# Designing a nanobody against a VRR-NUC domain protein

The target is a VRR-NUC domain protein from environmental samples: MRENFVEKKLKLAAESFRGVAIKFVSPSLTGVPDRIVILPKGKICFVELKAPRRKPSKMQRYVLRKLYRLGARVAVVDNVVTAKRLIEVLIR

The starting nanobody, numbered sequentially rather than by an antibody scheme: QVQLQESGGGLVQAGGSLRLSCAASGNISSNYETGWYRQAPGKERELVASIDSDGSTEYADSVKGRFTISRDNAKNTVYLQMNSLKPEDTAVYYCAAPRTLGGGGFLFYGSDDAYWGQGTQVTVSS

In silico complex, binder last:
């Protein structure tokens, strides 16, 4: 299963709850998560997308740690089931 | 549902040592960061030490060279060896693990969605 398929399913799941999953780019910081998920009532999560059995690189893990220690929600998503489950947990 | 249980705290003289244990019940993935935090009265909870999935560690500047974090995946347990203890190390110590949502790789880091233990008191007397 390819990363772009997981990305598509994350986007569809977010949209089914009136949210968005948009590309996240930072010109000044390498290794930022691939997507920002925003759901109603201001629920925001940074999401790193990976193909199945692939893990974030050391730089990506470093950036994820910086974000969550600042209080941000972060996630790693590597399959369709986990993409849907993430959205379900966030909307609660 | 995951529960974390800290143990090993107590009262110790300055210069002494303690070893804290964080035992996890339930499904915790060793593929993601686990860490120790502490909170002294009137202060915010701060990171003390963390260990990533690849064994990489990070320490607060105030504990470098004195504290060592380690993990025993077979026992689903993370340890904090605290040597050369100082009165300023006095705090409630908590372990935290990212929440897993099932499947092969998603976590919430550093938010209200993380799993936290109940805490263990460490008191260092002069």
């Amino acid at each position: 299963m390819r990363e772009n398929f997981v990305e598509k399913k994350l986007k569809l799941a977010a949209e089914s709850f009136r949210g968005v999953a948009i590309k996240f780019v930072s010109p000044s910081l390498t290794g930022v998560p691939d997507r920002i998920v925003i759901l109603p009532k201001g629920k925001i999560c940074f999401v790193e997308l990976k193909a199945p059995r692939r893990k974030p690189s050391k730089m990506q893990r470093y950036v994820l740690r910086k974000l969550y220690r600042l209080g941000a929600r972060v996630a790693v998503v590597d399959n369709v089931v986990t993409a849907k489950r993430l959205i379900e947990v966030l909307i609660r | 549902q995951v529960q974390l249980q800290e143990s090993g705290g107590g009262l110790v003289q300055a210069g002494g040592s303690l070893r804290l244990s964080c035992a996890a019940s339930g499904n915790i993935s060793s593929n993601y960061e686990t860490g120790w935090y502490r909170q002294a009265p009137g202060k915010e909870r701060e990171l003390v030490a963390s260990i990533d999935s690849d064994g990489s560690t990070e320490y607060a500047d105030s504990v470098k060279g004195r504290f060592t974090i380690s993990r025993d995946n077979a026992k689903n347990t993370v340890y904090l060896q605290m040597n050369s203890l100082k009165p300023e190390d006095t705090a409630v110590y908590y372990c935290a693990a990212p929440r897993t949502l099932g499947g092969g790789g998603f976590l919430f880091y550093g938010s209200d969605d993380a799993y936290w233990g109940q805490g263990t008191q460490v008191t260092v007397s002069s």

All structures and binding outcomes here are computed predictions, not laboratory measurements.

Design 1. E33D + G105R + Y109N changes one residue in the binder's CDR1 loop and two in CDR3. The starting design has no reliable placement on the target, so the old residues have no known partners. The variant's predicted grip loosens. It cannot be placed reliably either, leaving no contacts to explain why.

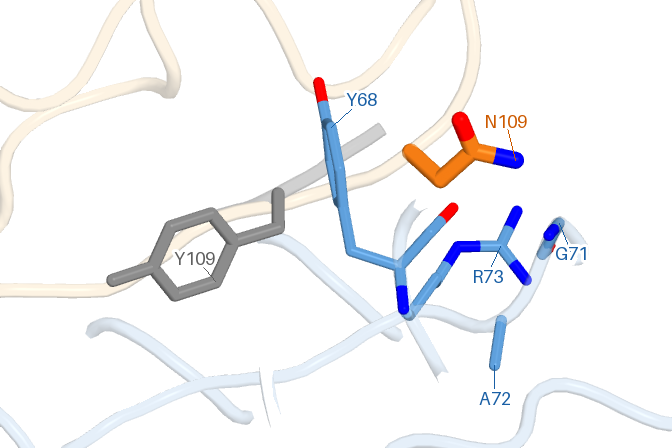
Y109→N near target Y68, G71, A72 and R73, with the old binder overlaid on the new pose, the old side chain gray, the new one orange and target residues blue. In every panel, a dashed line is a polar contact in that particular model; the text goes by what most predictions agree on, which may be fewer bonds.

Design 2. D52→F + G103→D + F108→L alters CDR2 and CDR3 of the starting design, again with no known contacts to go on. In terms of predicted binding, this is a step backward. The pose stays uncertain, and the three effects cannot be separated.

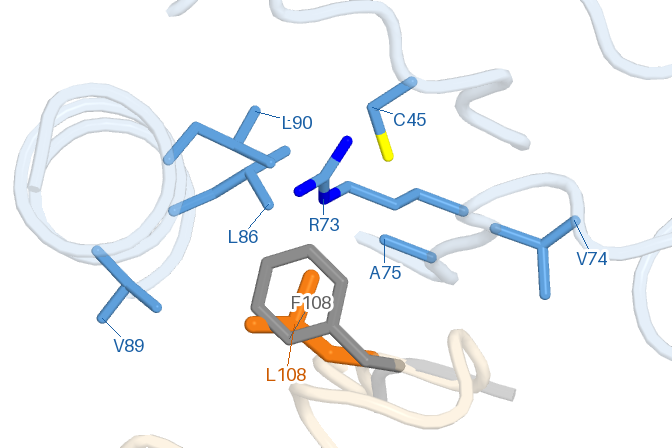
F108→L with target C45, R73, V74, A75, L86, V89 and L90.

Design 3. Y32→F + F106→W + Y109→M replaces three aromatic residues in the still unplaced starting design. The variant looks like a far better binder in the model and becomes the best design so far. A definite pose appears: binder F32 rests against target R61, L64 and R65, while W106 lies on L64, V74, A75 and V76 and makes a backbone hydrogen bond with V76. Binder M109 only grazes target R73 and V89. The two new rings plausibly suit the greasy surface around L64, though no single mutation can take the credit.

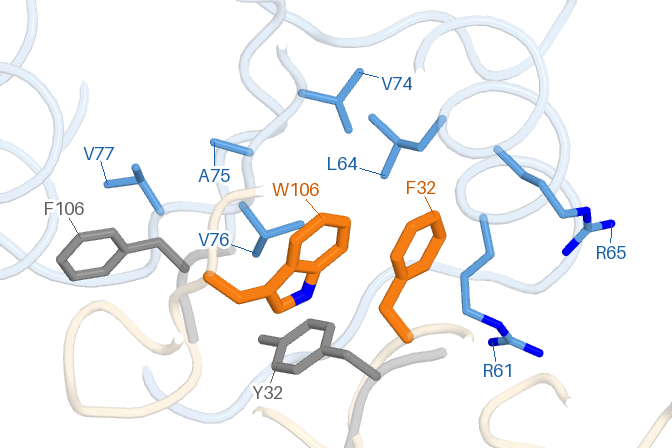
F106→W and Y32→F with target R61, L64, R65, V74, A75, V76 and V77.

Design 4. Next comes E33→G + D52→S + G102→Y. Binder E33 forms salt bridges with target R65 and R69, D52 does so with R61 and R65, and G102 brushes D78 and T82. The target is predicted to find this a far looser partner. The model can no longer place it reliably. Removing two acids from an arginine-rich helix face is a likely cause, although the bulky tyrosine may also contribute.

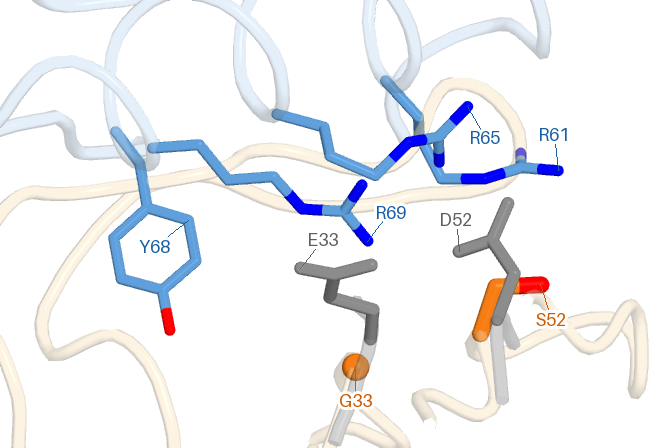
E33→G and D52→S, overlaid on the earlier design's pose, with target R61, R65, Y68 and R69.

Design 5. G104→D changes a CDR3 glycine whose backbone hydrogen-bonds to target D78. In silico, this should sharply lower affinity. The aspartate finds no lasting contact, and binder N31 loses its hydrogen bond to target K55, although L47 gains contact with R69. The loop may need glycine's small size or flexibility here.

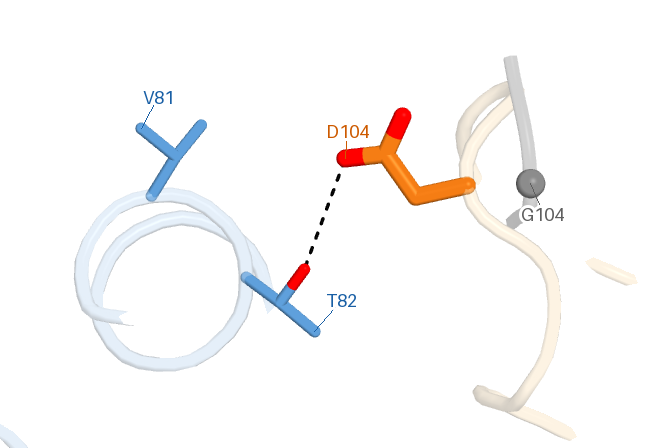
G104→D near target V81 and T82, with the old binder overlaid on the new pose.

Design 6. In F32→W + R99→G + G110→S, the binder's F32 starts out against target R61, L64 and R65, R99 grazes V89, and G110 skims Y68, G71 and A72. Computationally, the variant binds much less favorably than the best design so far. The pose shifts, with W32 touching target L64, R65, Y68 and V74, and neither G99 nor S110 holding a contact. Binder L101 trades its packing against target T82 and R85 for a backbone hydrogen bond to R85. The larger ring may displace the binder, but it is not tested alone.

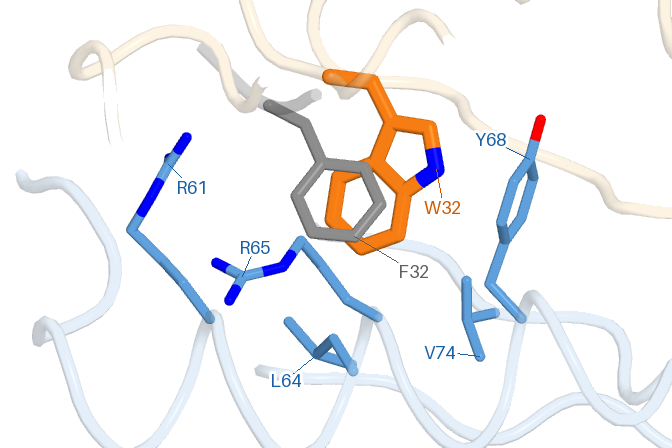
F32→W with target R61, L64, R65, Y68 and V74.

Design 7. F108→M replaces a CDR3 ring that leans on target Y68 while its backbone pairs with V74. The predicted grip tightens, and this becomes the best design so far. Methionine keeps both interactions and adds side-chain contact with V74. Binder F32 also reaches V74, and S111 gains a backbone hydrogen bond with target G71. A flexible, greasy chain probably fits beside the target's strand more easily than a rigid ring.

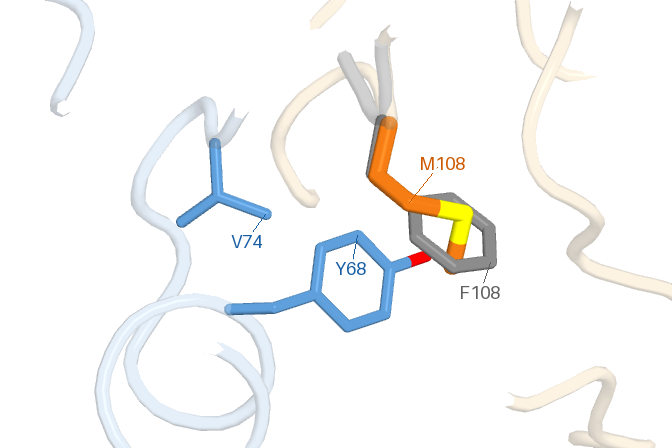
F108→M with target Y68 and V74.

Design 8. M109→Y + G110→A + S111→E rewrites the next stretch of CDR3. M109 and G110 touch the target only lightly, around Y68 and R73, and S111 has its backbone bond to G71. For predicted binding, this is an improvement, and all three mutations carry forward. The restored Y109 lies against target R73, A110 meets Y68, and E111 merely brushes G71. Binder D52 gains packing with target R61, while F32 lets go of V74. Firmer contact at 109 and 110 may outweigh the lost hydrogen bond, but the effects are not isolated.

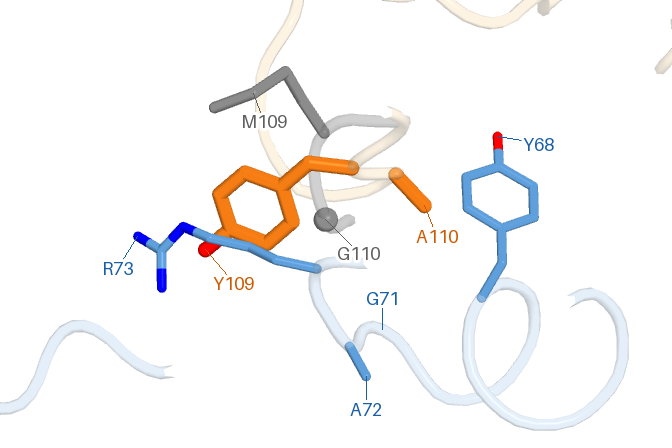
M109→Y and G110→A with target Y68, G71, A72 and R73.

Design 9. D52→S + S53→I + G104→I involves three polar contacts: binder D52 pairs with target R61 and R65, S53 hydrogen-bonds to R61, and the G104 backbone bonds to D78. The modelled variant looks like a much worse binder. No dependable pose remains. Losing the acid, the hydroxyl or the glycine could each contribute.

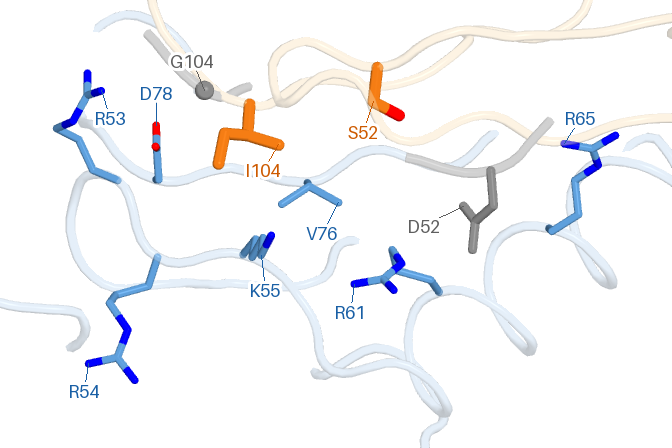
G104→I and D52→S with target R53, R54, K55, R61, R65, V76 and D78.

Design 10. F32→E puts an acid in place of the binder ring that lies against target R61, L64 and R65. The target should find this a much looser partner, the model predicts. Despite the nearby arginines, E32 makes no stable contact, and binder D52 loses its packing against R61. This spot apparently needs a nonpolar surface to cover L64 and the arginines' carbon stems.

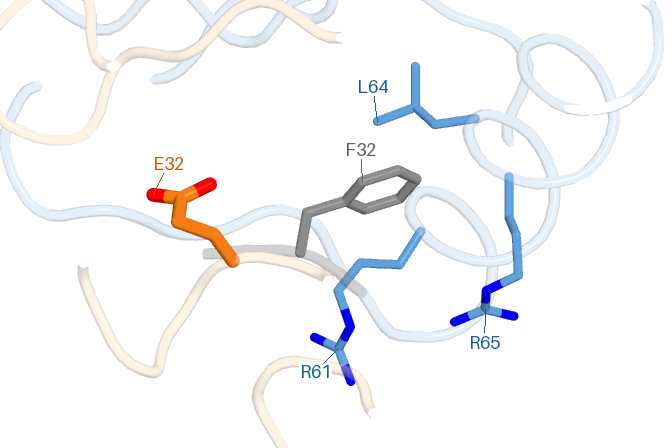
F32→E with target R61, L64 and R65.

Design 11. E111→Y swaps a CDR3 glutamate that only brushes target G71. Computed affinity falls steeply. Y111 settles on target Y68, and binder F32 gains Y68 while losing R61. Binder L47 also reaches target R69, and E58 forms a salt bridge with R65. These contacts do not readily explain the drop, though the rearrangement or the loss of negative charge near a basic surface may matter.

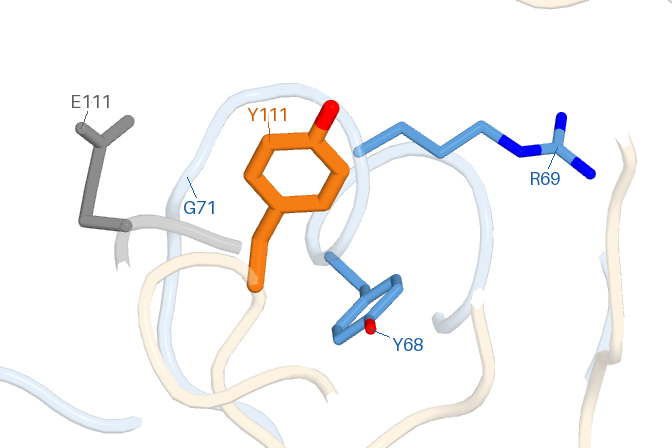
E111→Y near target Y68, R69 and G71, with the old binder overlaid on the new pose.

Design 12. G102→V adds a branched side chain where the binder's CDR3 skims target D78 and T82. Computationally, the variant compares very unfavorably with the best design so far. This one change is enough to leave the pose uncertain. Glycine probably permits a turn or a close approach that valine cannot.

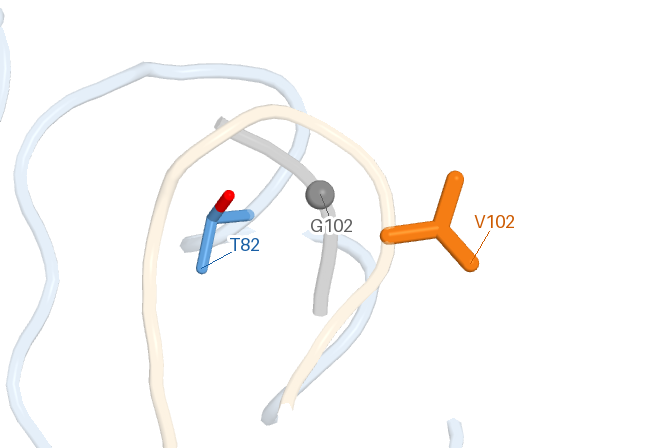
G102→V with target T82.

Design 13. G103→D + L107→F + Y109→F stays within CDR3. G103 grazes target D78, N79 and T82, L107 nestles among A75, L86, V89 and L90, and Y109 lies on R73. The predicted hold on the target weakens greatly. D103 makes a backbone hydrogen bond to N79, and F107 keeps only A75 and V89, while F109 adds L86, V89 and L90 to its R73 contact. Binder G104 loses target D78, and W106 loses V74. The loop seems to reseat less well, with no one mutation clearly responsible.

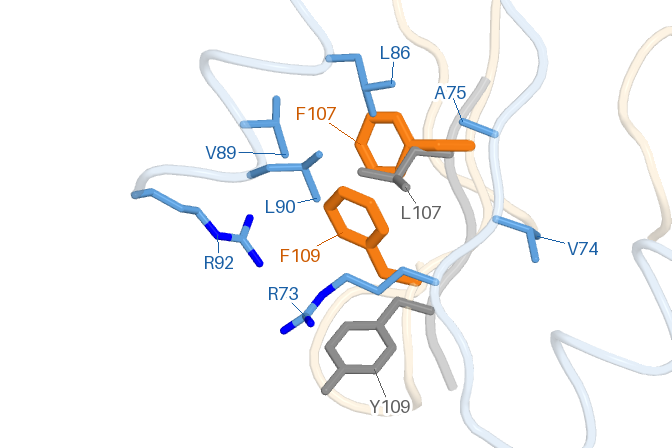
L107→F and Y109→F with target R73, V74, A75, L86, V89, L90 and R92.

Design 14. G102→L + G104→R + A110→P replaces the two binder glycines near target D78 and the alanine against Y68. In terms of predicted binding, it is a large step backward. The model finds no trustworthy placement, even with an arginine that might have paired with D78. That fits a need for glycine at 102 and 104, though proline could also distort the loop.

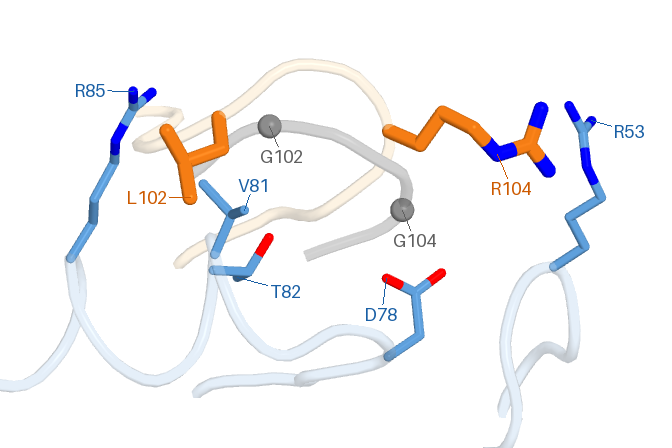
G104→R and G102→L with target R53, D78, V81, T82 and R85.

Design 15. L101→F + Y109→V + A110→L resizes three CDR3 side chains. L101 sits against target T82, R85 and L86, Y109 against R73, and A110 against Y68. In the model, this looks like a far poorer binder. Its position on the target becomes uncertain. All three replacements are hydrophobic, which suggests that shape matters as well as greasiness.

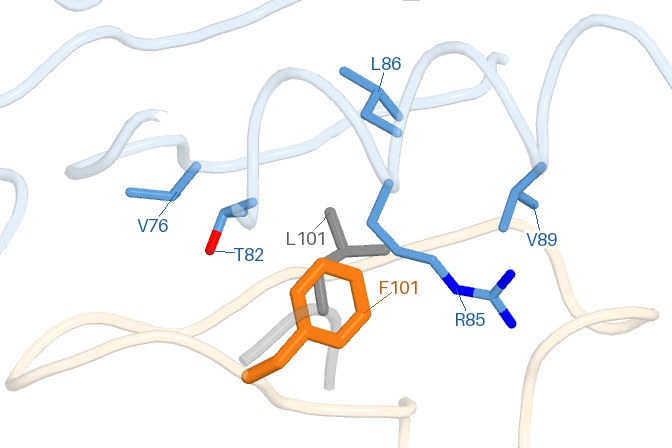
L101→F with target V76, T82, R85, L86 and V89.

Design 16. D52→Q + S53→G + G104→D revisits the binder's salt bridges to target R61 and R65, its hydrogen bond to R61 and its backbone bond to D78. The target is expected to find this a far weaker partner. Q52 manages only a hydrogen bond to R65, and G53 holds no contact. D104 keeps the backbone bond but brings its negative charge close to D78. Lost attraction and added repulsion probably both count, and G104→D was already costly alone.

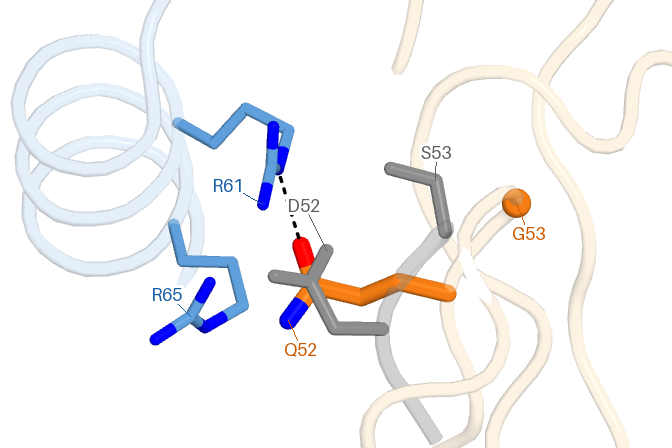
D52→Q and S53→G with target R61 and R65.

Design 17. G104→E puts a longer acid at the binder glycine bonded to target D78. In silico, affinity should drop substantially. The backbone bond survives, E104 touches target R53, and binder L47 meets R69, so the contacts do not explain the loss. Every replacement tried at 104 fares badly, alone or in combination, which points to glycine's size or backbone freedom.

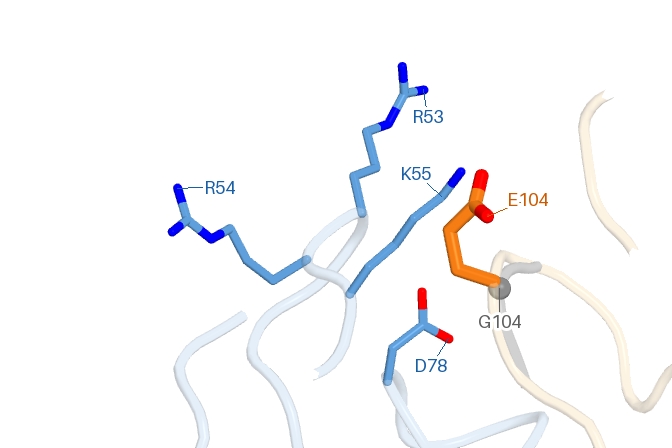
G104→E with target R53, R54, K55 and D78.

The best design overall is design 8, which has a confidently modelled interface and is predicted to bind far better than the start. Its net changes are Y32→F + F106→W + F108→M + G110→A + S111→E.

Its sequence is: QVQLQESGGGLVQAGGSLRLSCAASGNISSNFETGWYRQAPGKERELVASIDSDGSTEYADSVKGRFTISRDNAKNTVYLQMNSLKPEDTAVYYCAAPRTLGGGGWLMYAEDDAYWGQGTQVTVSS

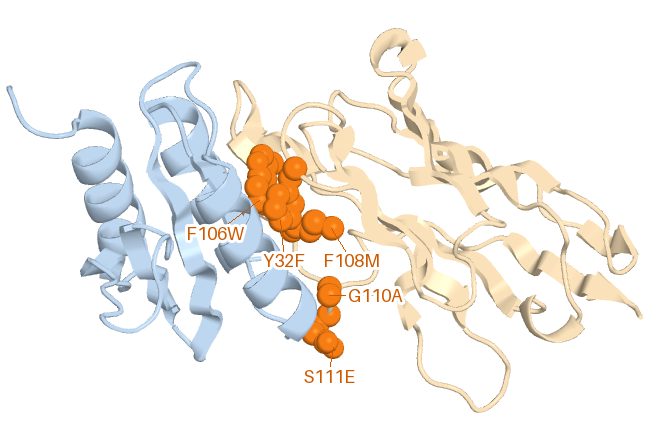
The whole final complex, with the target pale blue, the binder pale orange and side chains that differ from the start as orange spheres.

The predictions favor a binder that meets the target's basic helix with acids and hydroxyls. Binder E33, D52, D54 and E58 form salt bridges across target K58, R61, R65 and R69, supported by hydrogen bonds from S50 and S53. Among these polar contacts, position 32 favors phenylalanine to cover target L64.

They also favor a CDR3 that pairs with the target's strand, through backbone bonds from binder W106 to V76 and from M108 to V74. The preferred side chains are a large aromatic at 106, flexible methionine at 108, and leucines at 101 and 107 against the helix bearing target L86. Binder Y109 on target R73 and a small A110 on Y68 complete the surface, though the evidence for these two, and for 101, 106 and 107, comes from combined mutations.

The clearest things to avoid, by these predictions, are replacing the binder's glycines at 102 and 104, an acid at 32 and tyrosine at 111. Stripping the acids from 33 and 52 also looks risky, although that was only tried alongside other changes.